The target is a Skp1-related protein from Caenorhabditis.

Target sequence: MEEKKAKCEITLKFRDDSIVVKDARIIKKMDLVNRAITSELPNWETEDTIFTLDSELPFLKAFGVFMISNILKYRPPPADDFTTTADKYPEANALDLEQLKTIIELANYTESMDFMNSIGFVIAKKLDNLEVDQIAEFFGVDCKDDEDFFDENDGWTHPKAEMFKRLNPEQAKEQEK

Starting minibinder sequence: MNRREKLIAIVRKILAKSSGSGSDEDIKKARELLRKLEKASEKDLQETVIAIVLFYFLGRFRQ

The predicted pose of the binder on its target:
Amino acid sequence: MEEKKAKCEITLKFRDDSIVVKDARIIKKMDLVNRAITSELPNWETEDTIFTLDSELPFLKAFGVFMISNILKYRPPPADDFTTTADKYPEANALDLEQLKTIIELANYTESMDFMNSIGFVIAKKLDNLEVDQIAEFFGVDCKDDEDFFDENDGWTHPKAEMFKRLNPEQAKEQEK
Amino acid sequence: MNRREKLIAIVRKILAKSSGSGSDEDIKKARELLRKLEKASEKDLQETVIAIVLFYFLGRFRQ
């Protein structure tokens, strides 16, 4: 009895090179790619398929290799599991925060949610070990007073200051004292 | 400030920096994160930091 499984060769283009993915399970973890190929070739999972995603992924290939290599095994821990450590994801845990930042951006871009949540967990565990100013630096903000949204000379003419009040009701109450 | 208060300030700063995207959905998500941070036990703070990370990166591609 001959077993014939449909073969796929799905090319993903990165800034500096391409990757050919031959495992449909990997493609199905990336909702962006899954939607694109399914839209063009509805039978791609049951027929031999050669496909190239039209748009370039604006990332270096090395990050694509990392994601593709781990995307099937990286599952986020259950919401009520407090025993999981970053050691569950040793490949991600070995990377620094700037590399992880790029990797989670790639995961978000490709809508690879299980992988994205797994990387987010590792990032959060690494941030737990940092002082607050290092955490703020990671997000590109400072943790100082919110007074730069409130211009004493101009008052409430800044759109950001008005939006800040809507987002932070306790801070707005404090300002009204 | 304790760690909770510092995380709240960071979330507020992230939202302000995203300034062009103040949709009602974004505001709703931000208020939920702030509410979680204010009410979280020590055990729950870990989940809140994860949610902050995910909120930040999802917001960067809303344009």

All structures and changes in binding described here come from computational prediction, and none was measured in the lab.

## Variant 1: Gln46His

With Gln46His, the interface is predicted to become stronger than in the starting design. Gln46, in the binder's third helix, rests against target Lys125. Histidine keeps that contact and adds a hydrogen bond to target Asp128, plausibly because its ring offers both a packing surface and a hydrogen-bond donor. The binder shifts, and its Ala16 leaves target Phe149. This variant becomes the current lead.

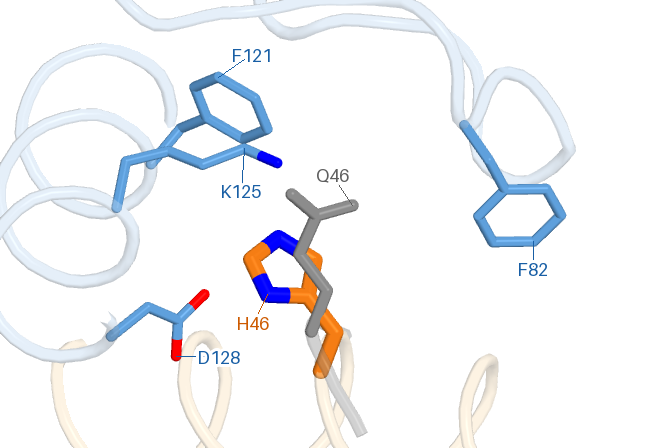
Gln46His near target Phe121, Lys125 and Asp128, with the old side chain in gray, the new one in orange and target residues in blue. The close-ups each come from a single predicted structure, whose polar contacts are dashed; the description keeps to bonds found in a majority of the models.

## Variant 2: Arg31Lys/Lys43Ile

Carrying Arg31Lys/Lys43Ile, the modelled complex appears far less stable than the current lead. In the lead, Arg31 of the binder's second helix hydrogen-bonds to the backbone of target Asn153, while Lys43, in a binder loop, lies against target Phe82. The variant cannot be placed reliably, so its contacts are unknown and either substitution could be responsible. Neither is kept.

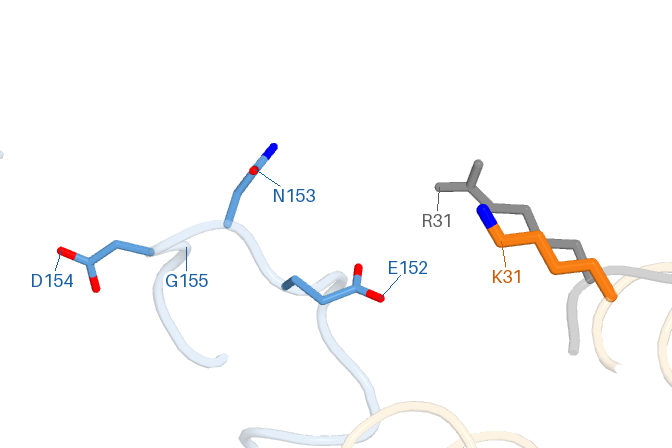
Arg31Lys beside target Glu152, Asn153, Asp154 and Gly155.

## Variant 3: Leu54Val

For Leu54Val, predicted binding is lower. Leu54, in the binder's third helix, touches target Met116 and Asn117, but the shorter valine reaches only Asn117. The binder also moves: despite gaining some packing elsewhere, it loses the Arg3 salt bridge to target Asp128 and the Ile10 contact with target Ile135. The cost may lie in this rearrangement as much as in the smaller side chain. Leu54 stays in the lead.

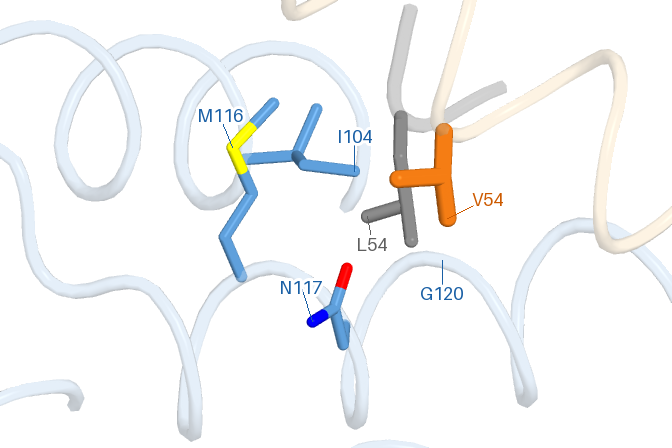
Leu54Val among target Ile104, Met116, Asn117 and Gly120.

## Variant 4: Ile10Val

Taken on its own, Ile10Val appears to disfavor binding in the prediction. Ile10, in the binder's first helix, sits on a hydrophobic patch formed by target Val132, Ile135 and Ala136. Valine, one carbon smaller, gives up Ile135 and touches Cys143 instead. As the binder resettles, it gains some contacts but loses others with target Phe82, Ala124 and Asp128. Isoleucine probably fills the patch better, and it is retained.

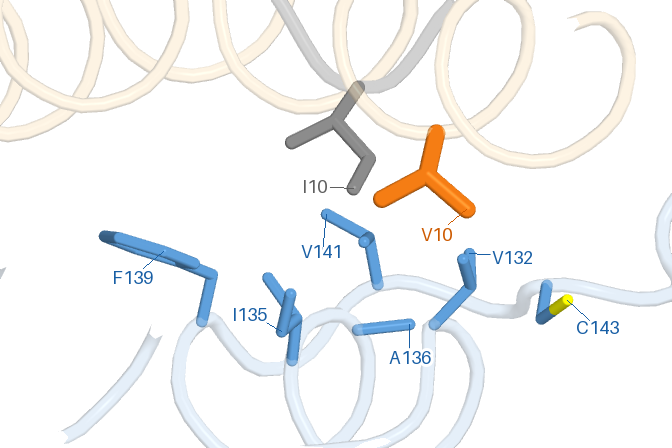
Ile10Val with target Val132, Ile135, Ala136 and Cys143.

## Variant 5: Ile10Phe/Arg12Ile/Glu47Tyr

Set against the current lead, Ile10Phe/Arg12Ile/Glu47Tyr is predicted to bind far more weakly. In the lead, Ile10 occupies its hydrophobic patch, nearby Arg12 leans on target Phe150, and Glu47 in the third helix meets target Phe82. No dependable binding arrangement emerges for the variant. Phenylalanine might crowd the patch, but simultaneous substitutions leave the cause open. All are dropped.

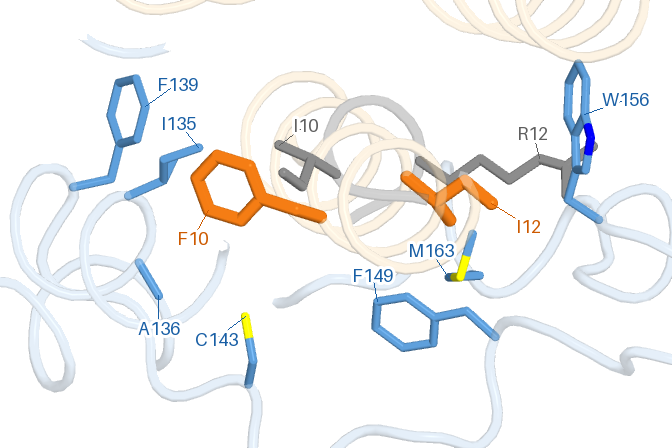
Ile10Phe and Arg12Ile near target Ile135, Ala136, Phe139 and Phe149.

## Variant 6: Val53Ile

Under Val53Ile, the computed interface becomes weaker. Val53, midway along the binder's third helix, contacts target Ile123. Isoleucine keeps this contact and also reaches Ala124 and Phe139, so the contacts alone do not explain the decline. The extra bulk may fit awkwardly, a reminder that touching more residues need not mean fitting better. The lead keeps valine.

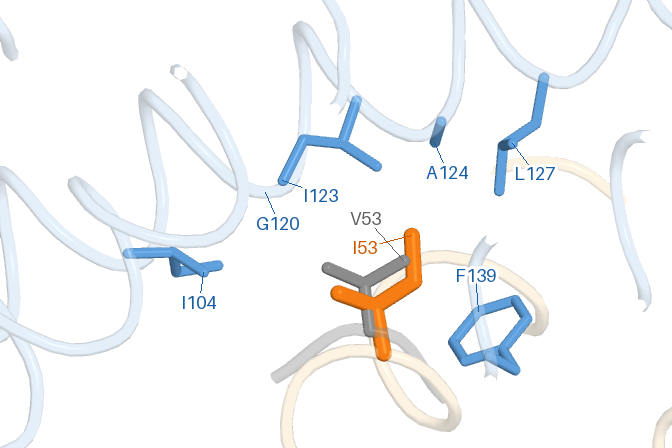
Val53Ile among target Ile123, Ala124 and Phe139.

## Variant 7: Phe57Leu

With Phe57Leu, the predicted complex looks much less stable than the current lead. Phe57, in the binder's third helix, nestles among target Lys101, Ile104, Glu105 and Phe138, with a backbone hydrogen bond to Asn108. The leucine variant has no trustworthy placement. Since leucine is also hydrophobic, the site probably needs the size and flat shape of the ring. Phe57 remains.

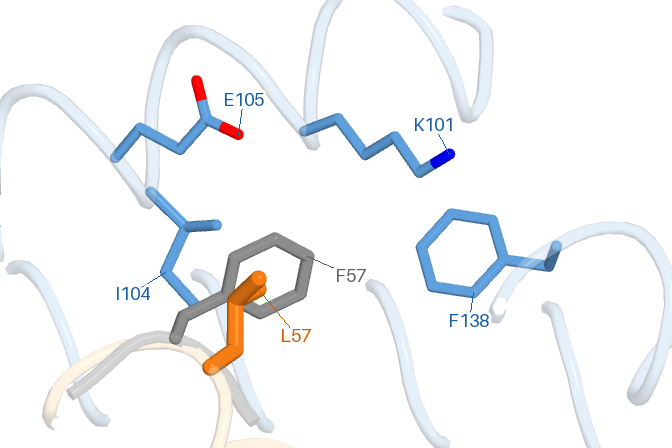
Phe57Leu, laid onto the earlier design's pose, with target Lys101, Ile104, Glu105 and Phe138.

## Variant 8: Ala9Leu/Ile14Thr/Leu54Val

For Ala9Leu/Ile14Thr/Leu54Val, modelled binding is higher. In the binder's first helix, Ala9 has no consistent partner, whereas leucine reaches target Cys143, and Thr14 preserves the contact of Ile14 with target Phe139. The binder shifts, bringing its Ile10 against target Val141 and Cys143 and its Arg12 against target Phe164.

Val54 now touches both target Met116 and Asn117, which it fails to do in variant 3, so its effect seems to depend on the surrounding design. No single substitution can take the credit, and all three pass into the new lead.

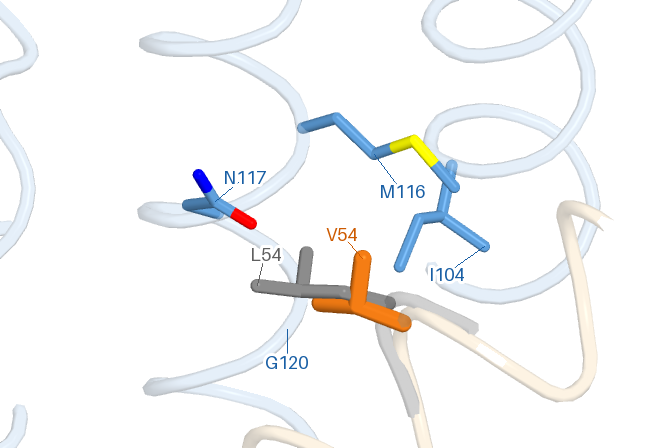
Leu54Val with target Ile104, Met116, Asn117 and Gly120.

## Variant 9: Lys43Trp

By itself, Lys43Trp is predicted to disfavor binding strongly. Binder Lys43 lies on target Phe82, and with tryptophan the position of the binder becomes uncertain. Lysine offers a flexible hydrocarbon stem for the ring and a positive tip that may suit the nearby target Asp80 and Asp81. Tryptophan lacks that combination, as does the isoleucine of variant 2. The lead is unchanged.

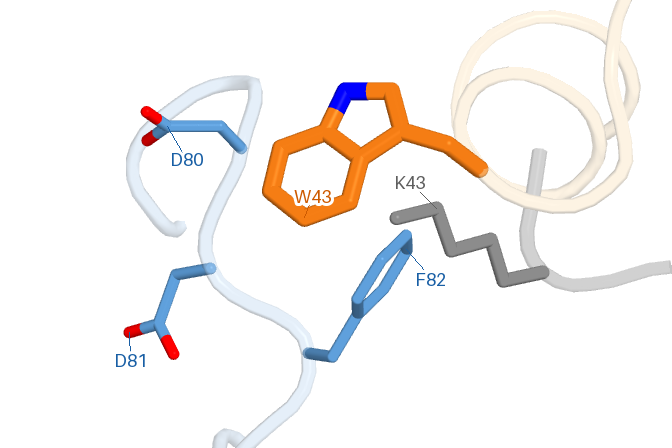
Lys43Trp beside target Asp80, Asp81 and Phe82.

## Variant 10: Arg12Lys/His46Gln/Phe61Gly

Compared with the current lead, Arg12Lys/His46Gln/Phe61Gly is about equal in predicted binding. As the binder moves, its position 12 trades target Phe164 and Gln171 for Phe150. Gln46 keeps target Lys125 but exchanges Asp128 for Phe121. Near the end of the third helix, glycine gives up the packing of Phe61 on target Glu105 and Asn108, and the second helix loses touch with target Arg166.

These contacts may be dispensable here, or the effects may offset one another. The substitutions are not carried forward.

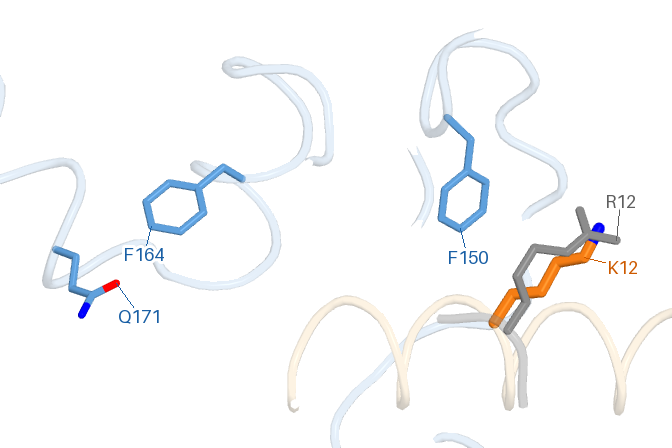
Arg12Lys with target Phe150, Phe164 and Gln171.

## Variant 11: Lys6Tyr

Under Lys6Tyr, the interface is expected to become far weaker. Lys6, early in the binder's first helix, rests on target Val132, next to the acidic Asp133. The tyrosine variant yields no reliable complex. A stiff, uncharged ring may suit this spot less well than a flexible, positively charged chain. Tyrosine is not adopted.

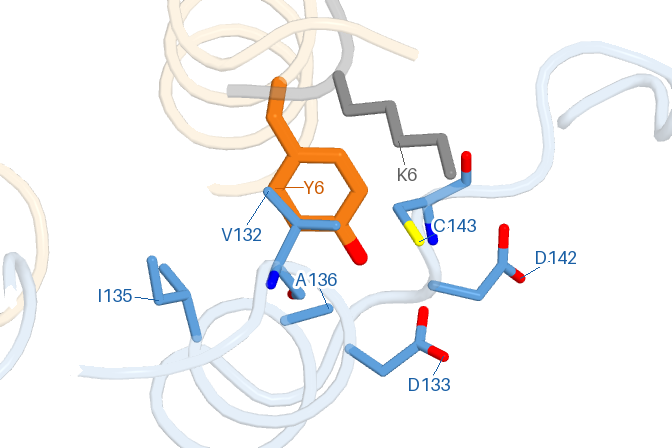
Lys6Tyr, laid onto the earlier design's pose, near target Val132, Asp133 and Ala136.

## Variant 12: Lys6Arg/Ile50Thr

Carrying Lys6Arg/Ile50Thr, the computed complex appears more stable than the current lead. Binder Arg6 preserves both the positive charge and the contact with target Val132. In the third helix, Ile50 touches target Phe121 and Ala124, while the smaller threonine touches Gly120 and Phe121.

Binder His46 gains a hydrogen bond to the backbone of target Phe121, although contacts with target Phe139, Val141 and Phe164 are lost elsewhere. Threonine may let the helices sit closer, but its effect cannot be separated from that of arginine. Both enter the lead.

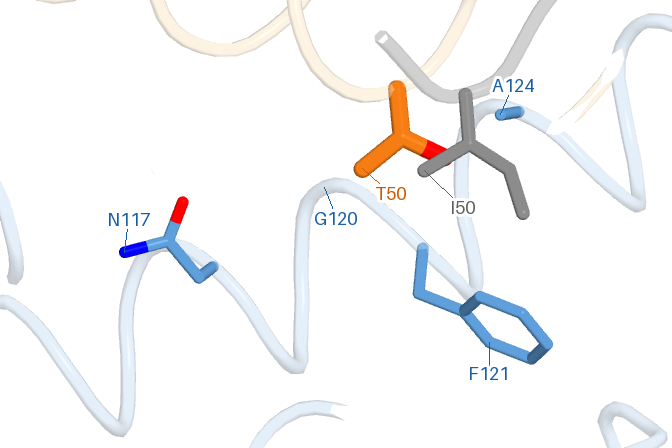
Ile50Thr with target Asn117, Gly120, Phe121 and Ala124.

## Variant 13: Ala16Ile/Val49Thr

For Ala16Ile/Val49Thr, predicted binding is much lower. Ala16, in the binder's first helix, has no stable contact in the lead, while isoleucine reaches target Phe149 and Phe150. In the third helix, Thr49 touches target Ala124 just as valine does.

Binder Arg6 gains a salt bridge to target Asp133, but Ile10 loses target Ile135 and His46 loses its hydrogen bond to target Phe121. This mixed picture does not single out either substitution, and both are set aside.

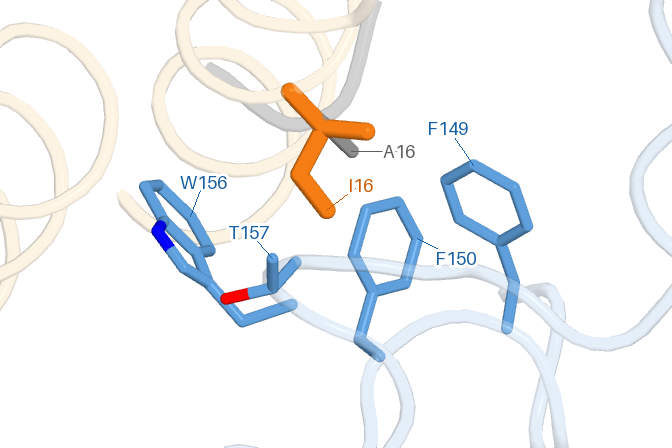
Ala16Ile near target Phe149, Phe150 and Trp156.

## Variant 14: Val49Thr

On its own, Val49Thr appears strongly unfavorable to modelled binding, enough to account for variant 13 without Ala16Ile. The contact with target Ala124 persists, and small changes elsewhere do little to explain the drop. Threonine resembles valine in shape but replaces a methyl with a hydroxyl. Placing that polar group by target Ala124 and Leu127 probably costs it water without supplying a hydrogen-bond partner. Val49 stays.

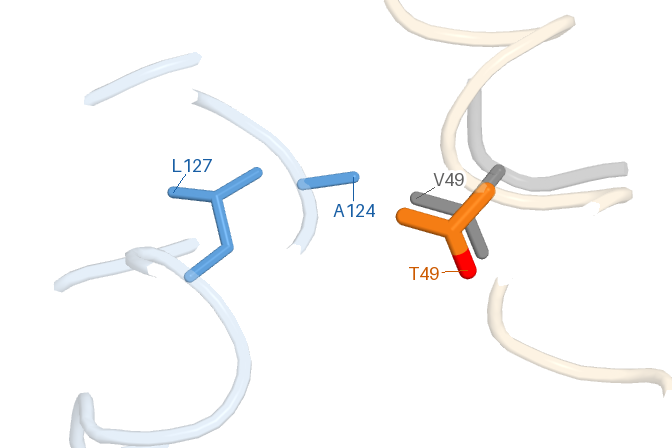
Val49Thr beside target Ala124 and Leu127.

## Variant 15: Val11Leu

Set against the current lead, Val11Leu shows superior predicted binding. Val11, in the binder's first helix, makes no lasting contact, but the longer leucine reaches target Phe139. Binder Val53 also regains that ring, so the gain plausibly comes from enclosing it more fully in hydrophobic side chains. Elsewhere, binder Asp44 settles on target Phe82 and escapes the like charge of target Asp80. This variant takes over as the lead.

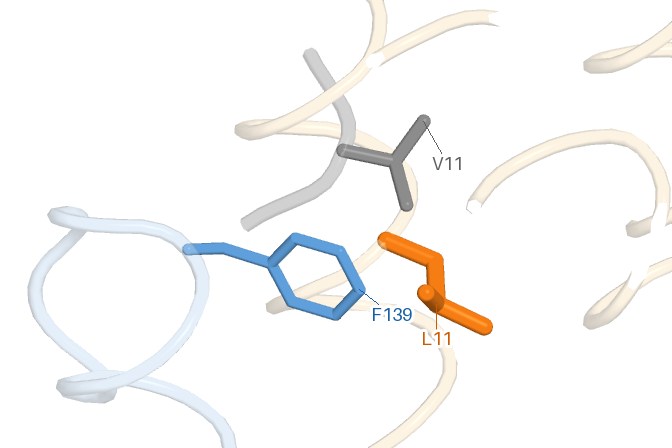
Val11Leu next to target Phe139.

## Variant 16: Leu58Tyr

With Leu58Tyr, the predicted interface is neither stronger nor weaker. Leu58, in the binder's third helix, lies against target Met113 and Met116, whereas tyrosine only grazes Asn108 and Met116. Losing that packing costs little, which suggests a tolerant position at the edge of the interface. The lead retains leucine.

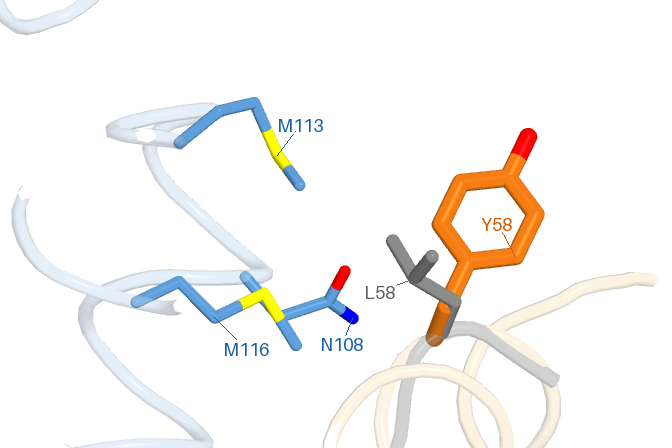
Leu58Tyr with target Asn108, Met113 and Met116.

## Variant 17: Leu11Ile/Leu34Ala/Phe61Ser

Carrying Leu11Ile/Leu34Ala/Phe61Ser, the modelled complex appears far less stable than the current lead. Binder Ile11 still touches target Phe139. In the second helix, Ala34 loses the contact of Leu34 with target Leu167 and merely brushes Trp156. Ser61 replaces ring packing on target Glu105 and Asn108 with a hydrogen bond to Asn108.

Reduced hydrophobic packing is a plausible cause. Variant 10 tolerates losing Phe61, which hints at the other substitutions, but none is isolated here. None is kept.

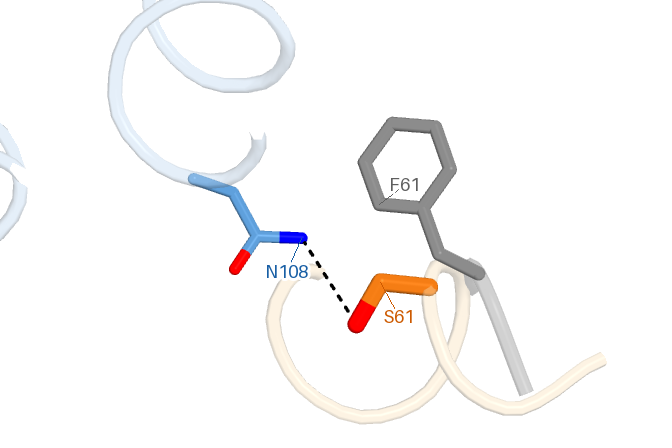
Phe61Ser beside target Asn108, with the old binder laid onto the new pose.

## Variant 18: Arg3Ser/Ile10Phe/Arg60Gly

For Arg3Ser/Ile10Phe/Arg60Gly, computed binding is far lower. In the lead, binder Arg3 hydrogen-bonds to the backbone of target Leu127, Asp128 and Leu130, and Ile10 fills its hydrophobic patch. Binder Arg60 forms a salt bridge with target Glu105, though it also lies near the positive Lys101.

The variant cannot be positioned with confidence. Ile10Phe recurs from variant 5 and is therefore suspect, but losing either arginine could also matter. The lead stands.

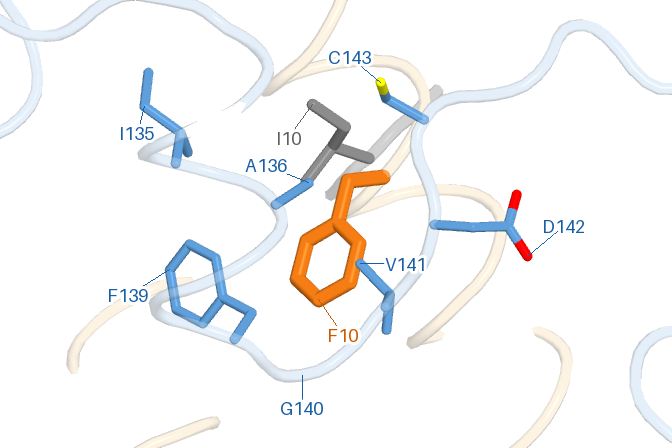
Ile10Phe, laid onto the earlier design's pose, near target Ile135, Ala136, Phe139 and Cys143.

## The resulting design

The best design overall is variant 15, which differs from the start by Lys6Arg/Ala9Leu/Val11Leu/Ile14Thr/Gln46His/Ile50Thr/Leu54Val. It is predicted to bind far better than the starting design, and its interface is modelled with confidence.

Final sequence: MNRRERLILILRKTLAKSSGSGSDEDIKKARELLRKLEKASEKDLHETVTAIVVFYFLGRFRQ

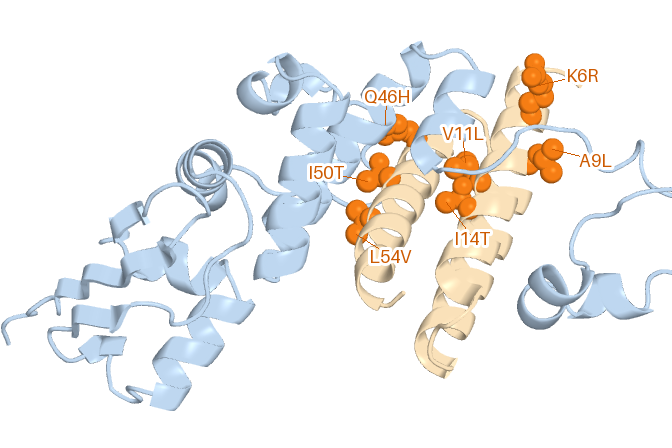
The whole final complex, with the target in pale blue, the binder in pale orange and side chains that differ from the start as orange spheres.

## What this target wants

The predictions favor closely fitted hydrophobic side chains on the binder's first and third helices. Phe57 supplies an aromatic ring among target Lys101, Ile104, Glu105 and Phe138. Ile10 covers target Val132, Ile135 and Ala136, Leu11 reaches target Phe139, and the compact Val49 and Val53 meet target Ala124 and Ile123, respectively.

Around this core, the predictions favor flexible, positive side chains at binder positions 6 and 43, near target Asp133 and Asp80. Histidine at 46 helps by target Lys125, though it may be replaceable in some combinations. Binder Arg3, Lys13 and Lys17 add polar contacts, but their individual worth is untested. Leu9, Thr14 and Val54 are supported only as a group, as are Arg6 and Thr50, while position 58 and perhaps 61 allow some freedom.

The predictions argue against shrinking binder positions 10 or 57, enlarging 53, placing a hydroxyl at 49, or putting aromatic rings at 6, 43 and possibly 10. Throughout, they favor side chains whose size and polarity match the local surface, since added contacts alone do not reliably improve a design.